# An antibody Fv against ribosomal protein bS18

A helical lysine stands out on the target, small ribosomal subunit protein bS18 from Renibacterium salmoninarum. The starting antibody Fv meets it with side-chain packing, a backbone hydrogen bond and a salt bridge. Structures and binding effects alike are computed here, not measured.

Target: MAKAEIRKPKPKSNPLKAADITVIDYKDVALLRKFISDRGKIRARRVTGVTVQEQRKIAQAIKNAREVALLPYSGAGRG

Starting Fv: VH: QVQLVQSGAEVKKPGASVKVSCKASGYTFLNSAINWMRQAPGQGLEWMGWIAAAKGVTTYADKFQGRVTFTLDTSISTAYMELSRLRSDDTAVYYCARKDLQGFAYVDYWGQGTLVTVSS VL: DVVMTQSPLSLPVTLGQPASISCRSSQSRPLFRRWIDVHWYLQKPGQSPQLLIYLNSKRFSGVPDRFSGSGSGTDFTLKISRVEAEDVGVYYCMQNLTSPYTFGQGTKLEIK

HC and LC mark the binder's heavy and light chains, each numbered sequentially; residues without a chain label are the target's. Each step modifies the parent sequence, the best design so far.

## Step 1: LC W35Y

LC Trp35, in CDR-L1, lies against Pro15, Leu31, Lys34 and Phe35, with a backbone hydrogen bond to Lys34. Carrying tyrosine, the binder is predicted to bind far worse and has no reliable pose. A hydroxyl may suit this largely nonpolar patch poorly.

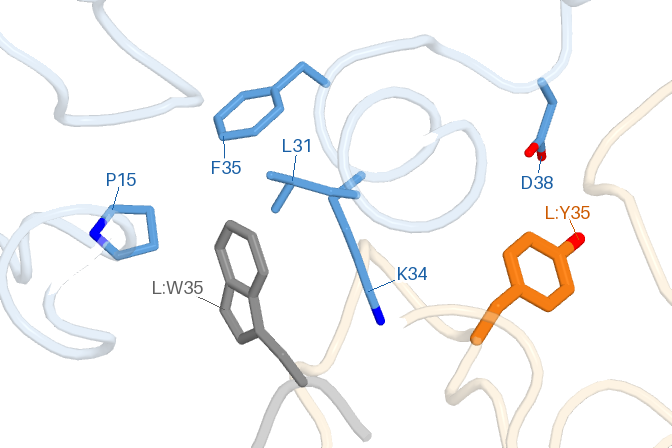
LC W35Y on the parent pose, old side chain gray and new orange, with target Pro15, Leu31, Lys34 and Phe35 in blue. The close-ups each come from a single predicted structure, whose polar contacts are dashed; the text goes by what most predictions agree on, which may be fewer bonds.

## Step 2: LC L97I

LC Leu97, in CDR-L3, grazes Ala30, Leu31 and Lys34. With isoleucine, predicted binding roughly equals the parent's. The isomer sits closer to all three without evident benefit, and is not kept.

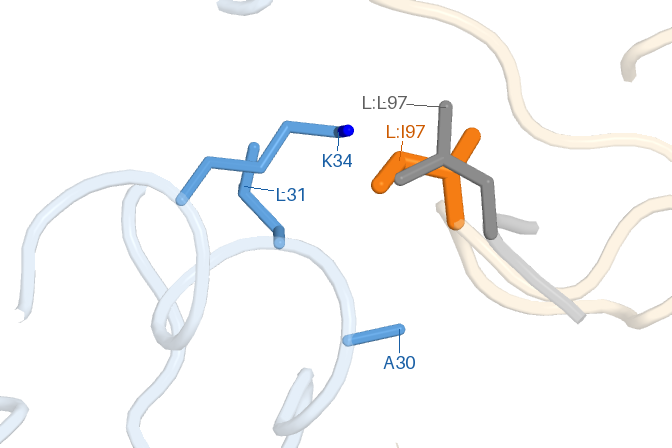
LC L97I with target Ala30, Leu31 and Lys34.

## Step 3: HC K55F

HC Lys55, in CDR-H2, rests on Val68. If it became phenylalanine, binding would be expected to suffer greatly. No dependable pose emerges; a rigid ring may not fit where a flexible chain does.

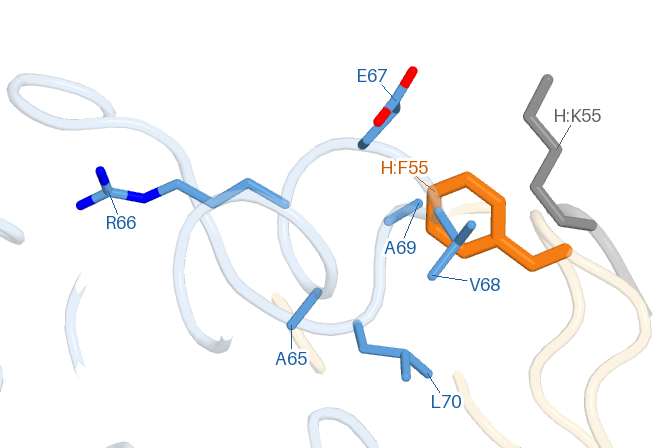
HC K55F on the parent pose, with target Glu67, Val68 and Ala69.

## Step 4: HC V57A, HC T59N, LC N96Q

In CDR-H2, HC Val57 contacts Lys27 and Val68, and HC Thr59 brushes Lys27; LC Asn96 skims Ala30. Modelled with the target, the variant seems a weaker binder. Its placement is uncertain, though alanine plausibly sacrifices nonpolar contact.

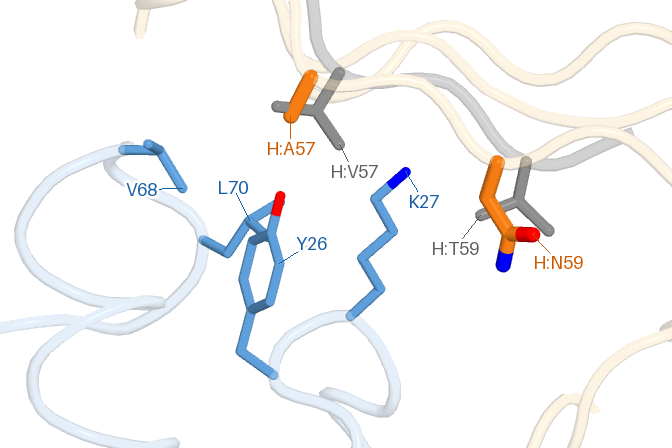
HC V57A and T59N with target Lys27, Val68 and Leu70.

## Step 5: HC K55M, HC T59Q, LC D37L

HC Lys55 meets Val68, HC Thr59 grazes Lys27, and LC Asp37 forms the salt bridge with Lys34. With these substitutions, the binder is predicted to bind far worse and cannot be placed confidently. Leucine cannot pair with a charge, but the HC changes may also contribute.

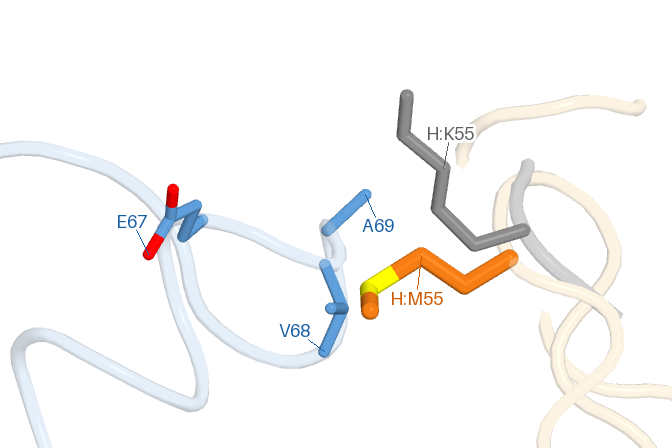
HC K55M on the parent pose, with target Glu67, Val68 and Ala69.

## Step 6: LC W35F

Phenylalanine replaces LC Trp35, which covers Pro15, Leu31, Lys34 and Phe35. Predicted binding is far better, and this becomes the parent sequence. The pose shifts: the ring keeps Leu31, Lys34 and Phe35 but loses Pro15 and the hydrogen bond. A smaller ring without tyrosine's hydroxyl may let the loop settle more favorably.

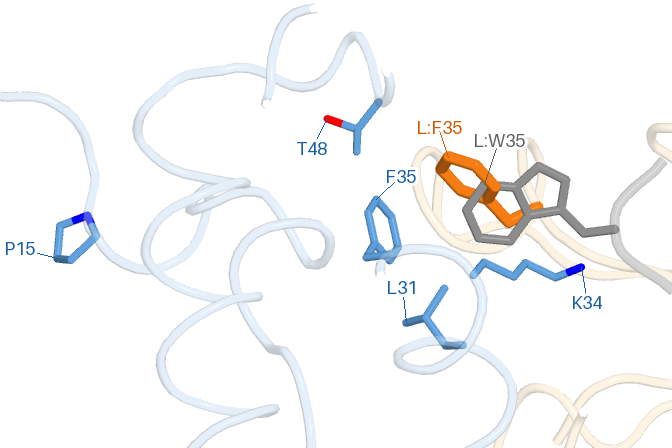
LC W35F with target Pro15, Leu31, Lys34 and Phe35.

## Step 7: HC K55V

HC Lys55 now touches Val68 and Ala69. If valine replaced it, modelled binding would be severely compromised. No reliable pose results. Since phenylalanine also fares poorly, lysine's flexible reach or charge may matter.

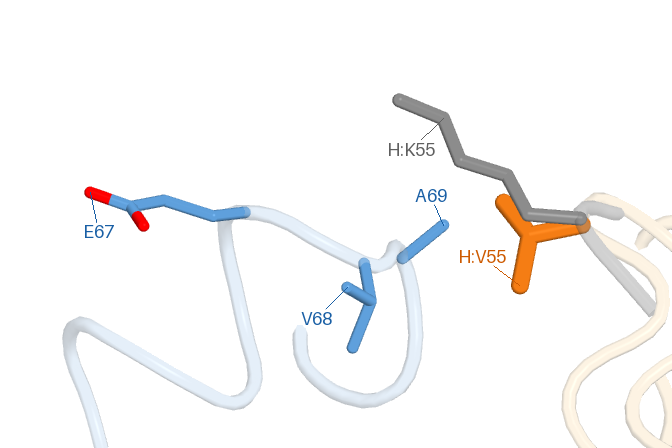
HC K55V on the parent pose, with target Glu67, Val68 and Ala69.

## Step 8: LC P30M, L97W, S99Y

LC Pro30 has no steady partner, LC Leu97 contacts Leu31, and LC Ser99 brushes Asp28. The modelled variant appears much weaker, with no settled pose. Two large rings may crowd CDR-L3.

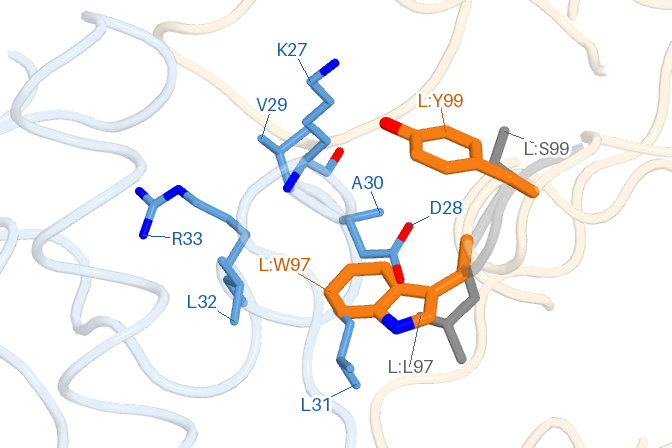
LC L97W and S99Y on the parent pose, with target Asp28, Ala30 and Leu31.

## Step 9: HC A105G, LC R29S, LC R34K

HC Ala105, in CDR-H3, sits against Val29 and Ala30; LC Arg29 and LC Arg34 hydrogen-bond to the backbones of Val23 and Gly49, respectively. Carrying all three substitutions, the binder is predicted to bind worse. Those contacts vanish as the pose shifts, and new CDR-L1 packing against Pro15, Ala18 and Ala19 apparently fails to compensate.

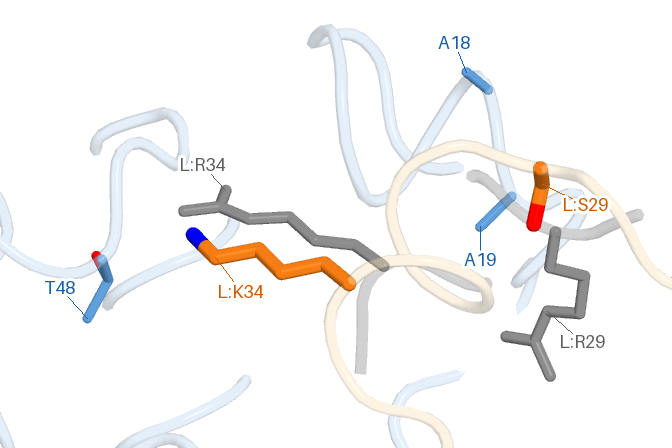
LC R29S and R34K, parent overlaid on the new pose, with target Ala18, Ala19 and Thr48.

## Step 10: HC A105S, LC L55H, LC L97Y

HC Ala105 touches Val29 and Ala30, LC Leu55 in CDR-L2 skims Lys34, and LC Leu97 meets Leu31. Computed binding falls far below the parent's, and the pose is uncertain. Polar groups at these nonpolar contacts may be costly to bury.

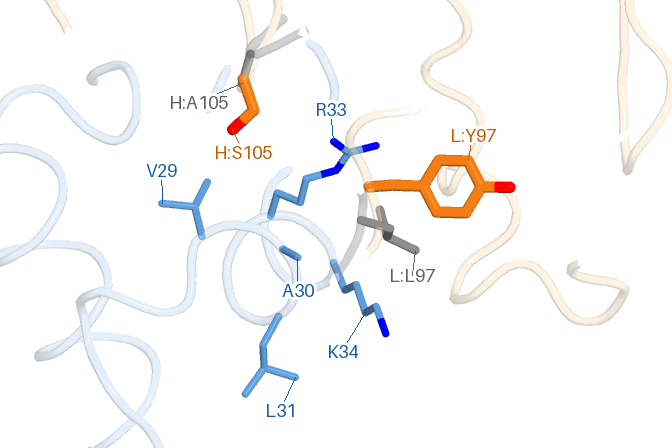
LC L97Y and HC A105S with target Val29, Ala30 and Leu31.

## Step 11: HC F104W, LC L31V, LC L97A

HC Phe104 grazes Arg33, LC Leu31 lightly touches Ile24, Val50, Glu54 and Ile58, and LC Leu97 contacts target Leu31. Were these substitutions made, binding would be expected to drop sharply. Without a trustworthy pose, lost packing from the shortened leucines is only a possible cause.

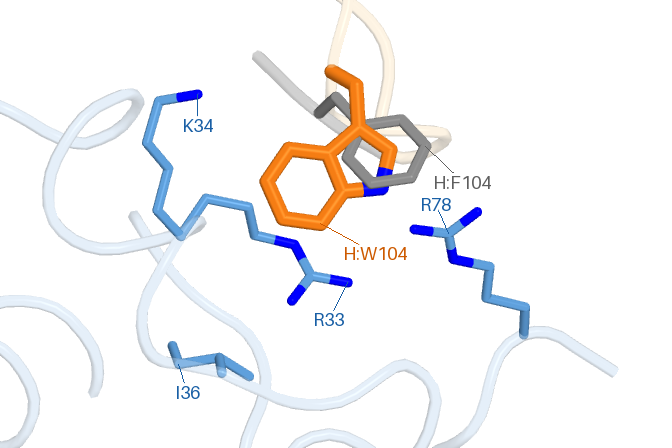
HC F104W on the parent pose, with target Arg33, Lys34 and Arg78.

## Step 12: HC V57Y, LC F32I, LC F35Y

HC Val57 lies against Val68 and Leu70. Both LC phenylalanines contact Leu31, and LC Phe35 also meets target Lys34 and Phe35. This variant seems far weaker when modelled, and lacks a reliable pose. That echoes the tyrosine of step 1, though no substitution is isolated here.

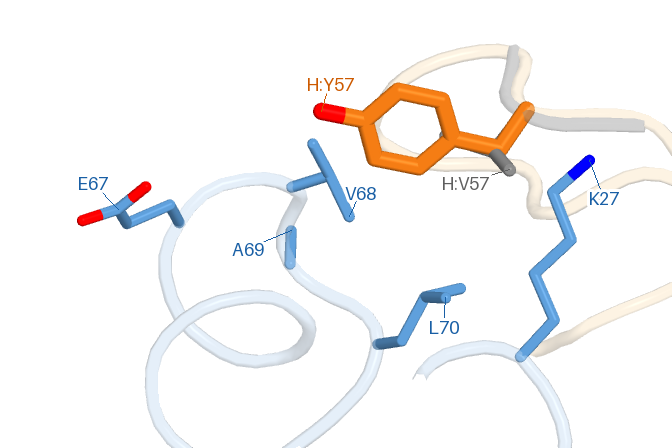
HC V57Y on the parent pose, with target Lys27, Val68 and Leu70.

## Step 13: LC R29L, P30R, F35I

LC Arg29 bonds to the Val23 backbone, LC Pro30 lacks steady contact, and LC Phe35 covers target Leu31, Lys34 and Phe35. So substituted, the binder is predicted to bind far worse and cannot be placed reliably. Losing the hydrogen bond, proline's rigidity or the aromatic ring could each unsettle CDR-L1.

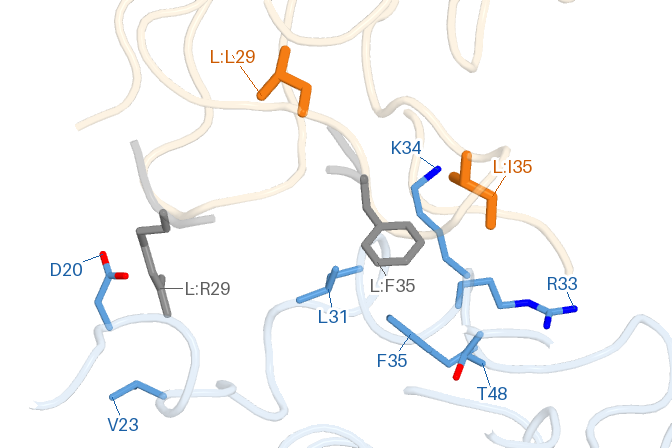
LC F35I and R29L on the parent pose, with target Val23, Leu31, Lys34 and Phe35.

## Step 14: HC K99M, HC F104D, LC F32L

In CDR-H3, HC Lys99 skims Val29 and HC Phe104 skims Arg33; LC Phe32 rests on Leu31. Predicted binding is better, making this the parent sequence. The methionine and leucine keep their predecessors' contacts, while HC Asp104 lightly touches Ala30, Arg33 and Arg78. Removing a positive charge and adding a negative one probably suits this basic surface, though the contributions cannot be separated.

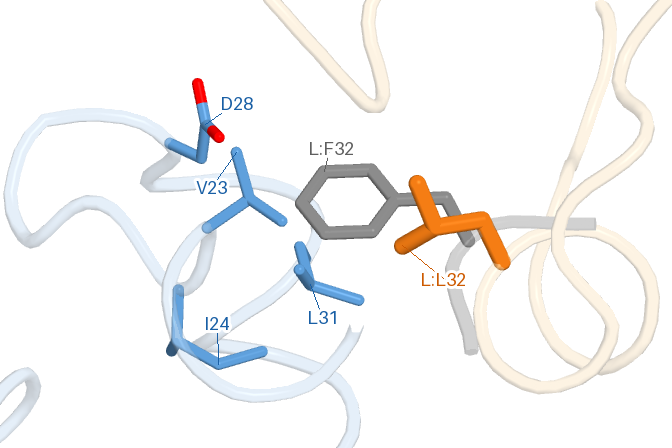
LC F32L with target Val23, Ile24, Asp28 and Leu31.

## Step 15: LC L97I

LC Leu97 contacts Leu31 in the new parent. If it became isoleucine, binding would be expected to stay about level. Contact gained with Ala30 is perhaps offset by LC Thr98 leaving Asp28. Leucine stays.

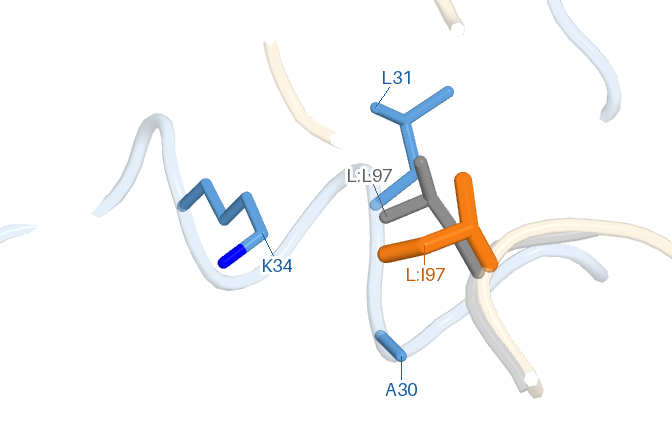
LC L97I with target Ala30, Leu31 and Lys34.

## Step 16: LC L31F, R34N, F35K

LC Leu31 touches Glu54, LC Arg34 bonds to the Thr48 backbone, and LC Phe35 lies against target Lys34 and Phe35. Modelled in complex, the variant seems a stronger binder and becomes the parent sequence.

The pose shifts, and of the new residues only LC Lys35 holds a steady contact, with Lys34. Elsewhere, HC Leu101 gains Val29, and LC Pro30 gains Pro15 and Ala19. The benefit may therefore come from repositioning the Fv.

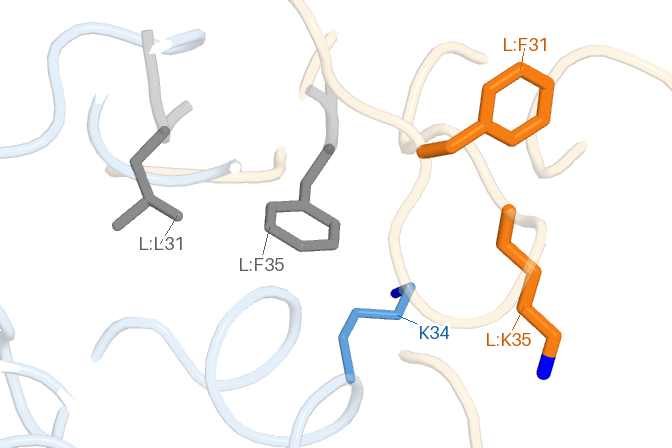
LC L31F and F35K, parent overlaid on the new pose, with target Lys34.

## Step 17: HC T58W

HC Thr58, in CDR-H2, makes a backbone hydrogen bond to Lys27. Carrying tryptophan, the binder is predicted to bind much like the parent, which is retained. The bond persists, presumably because it needs no particular side chain.

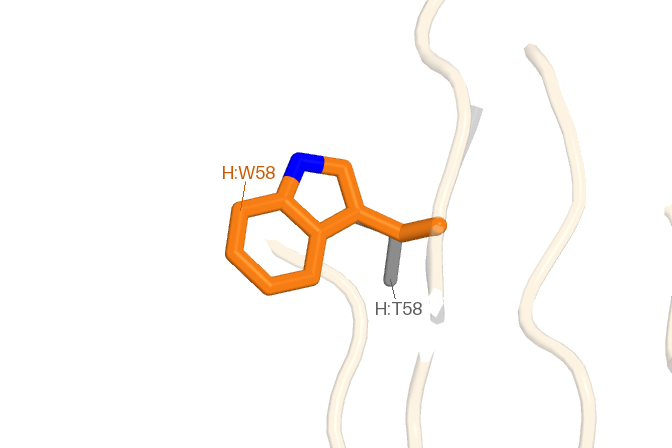
HC T58W, with no target residue near enough to draw.

## Step 18: LC R33N

LC Arg33 contacts Lys34, Ser37 and the like-charged Arg43, bonds to the Ile36 backbone and forms a salt bridge with Asp38. Computed binding with asparagine is about the same, so arginine stays. Only the Lys34 and Arg43 contacts remain; relief of repulsion may balance the lost bonds.

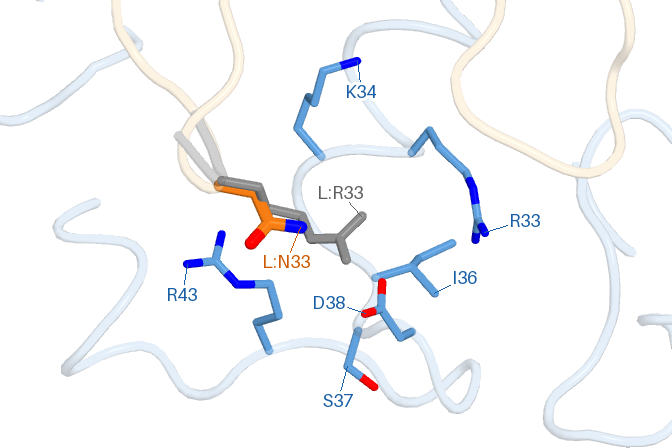
LC R33N with target Lys34, Ile36, Ser37, Asp38 and Arg43.

## The resulting Fv

The best design is that of step 16, predicted to bind far better than the start. It carries HC K99M and F104D with LC L31F, F32L, R34N and W35K.

Final Fv: VH: QVQLVQSGAEVKKPGASVKVSCKASGYTFLNSAINWMRQAPGQGLEWMGWIAAAKGVTTYADKFQGRVTFTLDTSISTAYMELSRLRSDDTAVYYCARMDLQGDAYVDYWGQGTLVTVSS VL: DVVMTQSPLSLPVTLGQPASISCRSSQSRPFLRNKIDVHWYLQKPGQSPQLLIYLNSKRFSGVPDRFSGSGSGTDFTLKISRVEAEDVGVYYCMQNLTSPYTFGQGTKLEIK

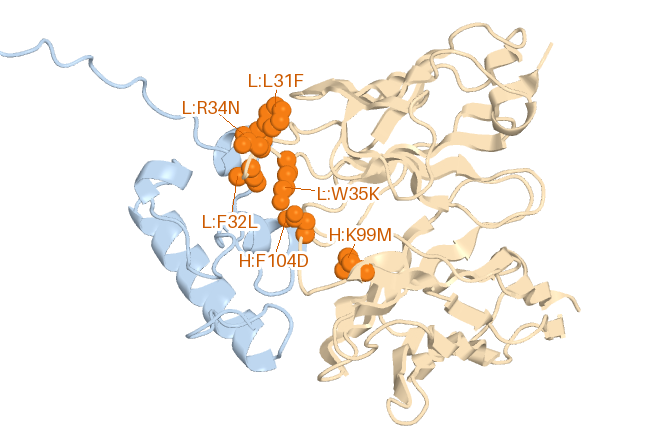
The final complex, target pale blue and binder pale orange, with side chains that differ from the start as orange spheres.

## What bS18 asks of a binder

The predictions favor acidic partners for Lys34, supplied by LC Asp37 and HC Asp104, amid nonpolar packing. HC Trp50, HC Val57 and HC Leu101 surround Leu70, small HC Ala105 meets Ala30, and LC Pro30 and LC Leu32 cover Pro15. Lysine is favored at HC 55, beside Val68, and leucine or isoleucine at LC 97, beside Leu31. Backbone hydrogen bonds from HC 58, HC 103 and LC 99 hold Lys27, Arg33 and Asp28, respectively.

At LC 35, the preference appears to depend on the surrounding loop: phenylalanine outranks tryptophan, while lysine is accommodated alongside neighboring substitutions. The predictions most clearly disfavor tyrosine there and hydrophobic replacements for HC Lys55. Large rings at LC 97 and loss of LC Asp37 also look unfavorable, although that evidence comes only from combined substitutions.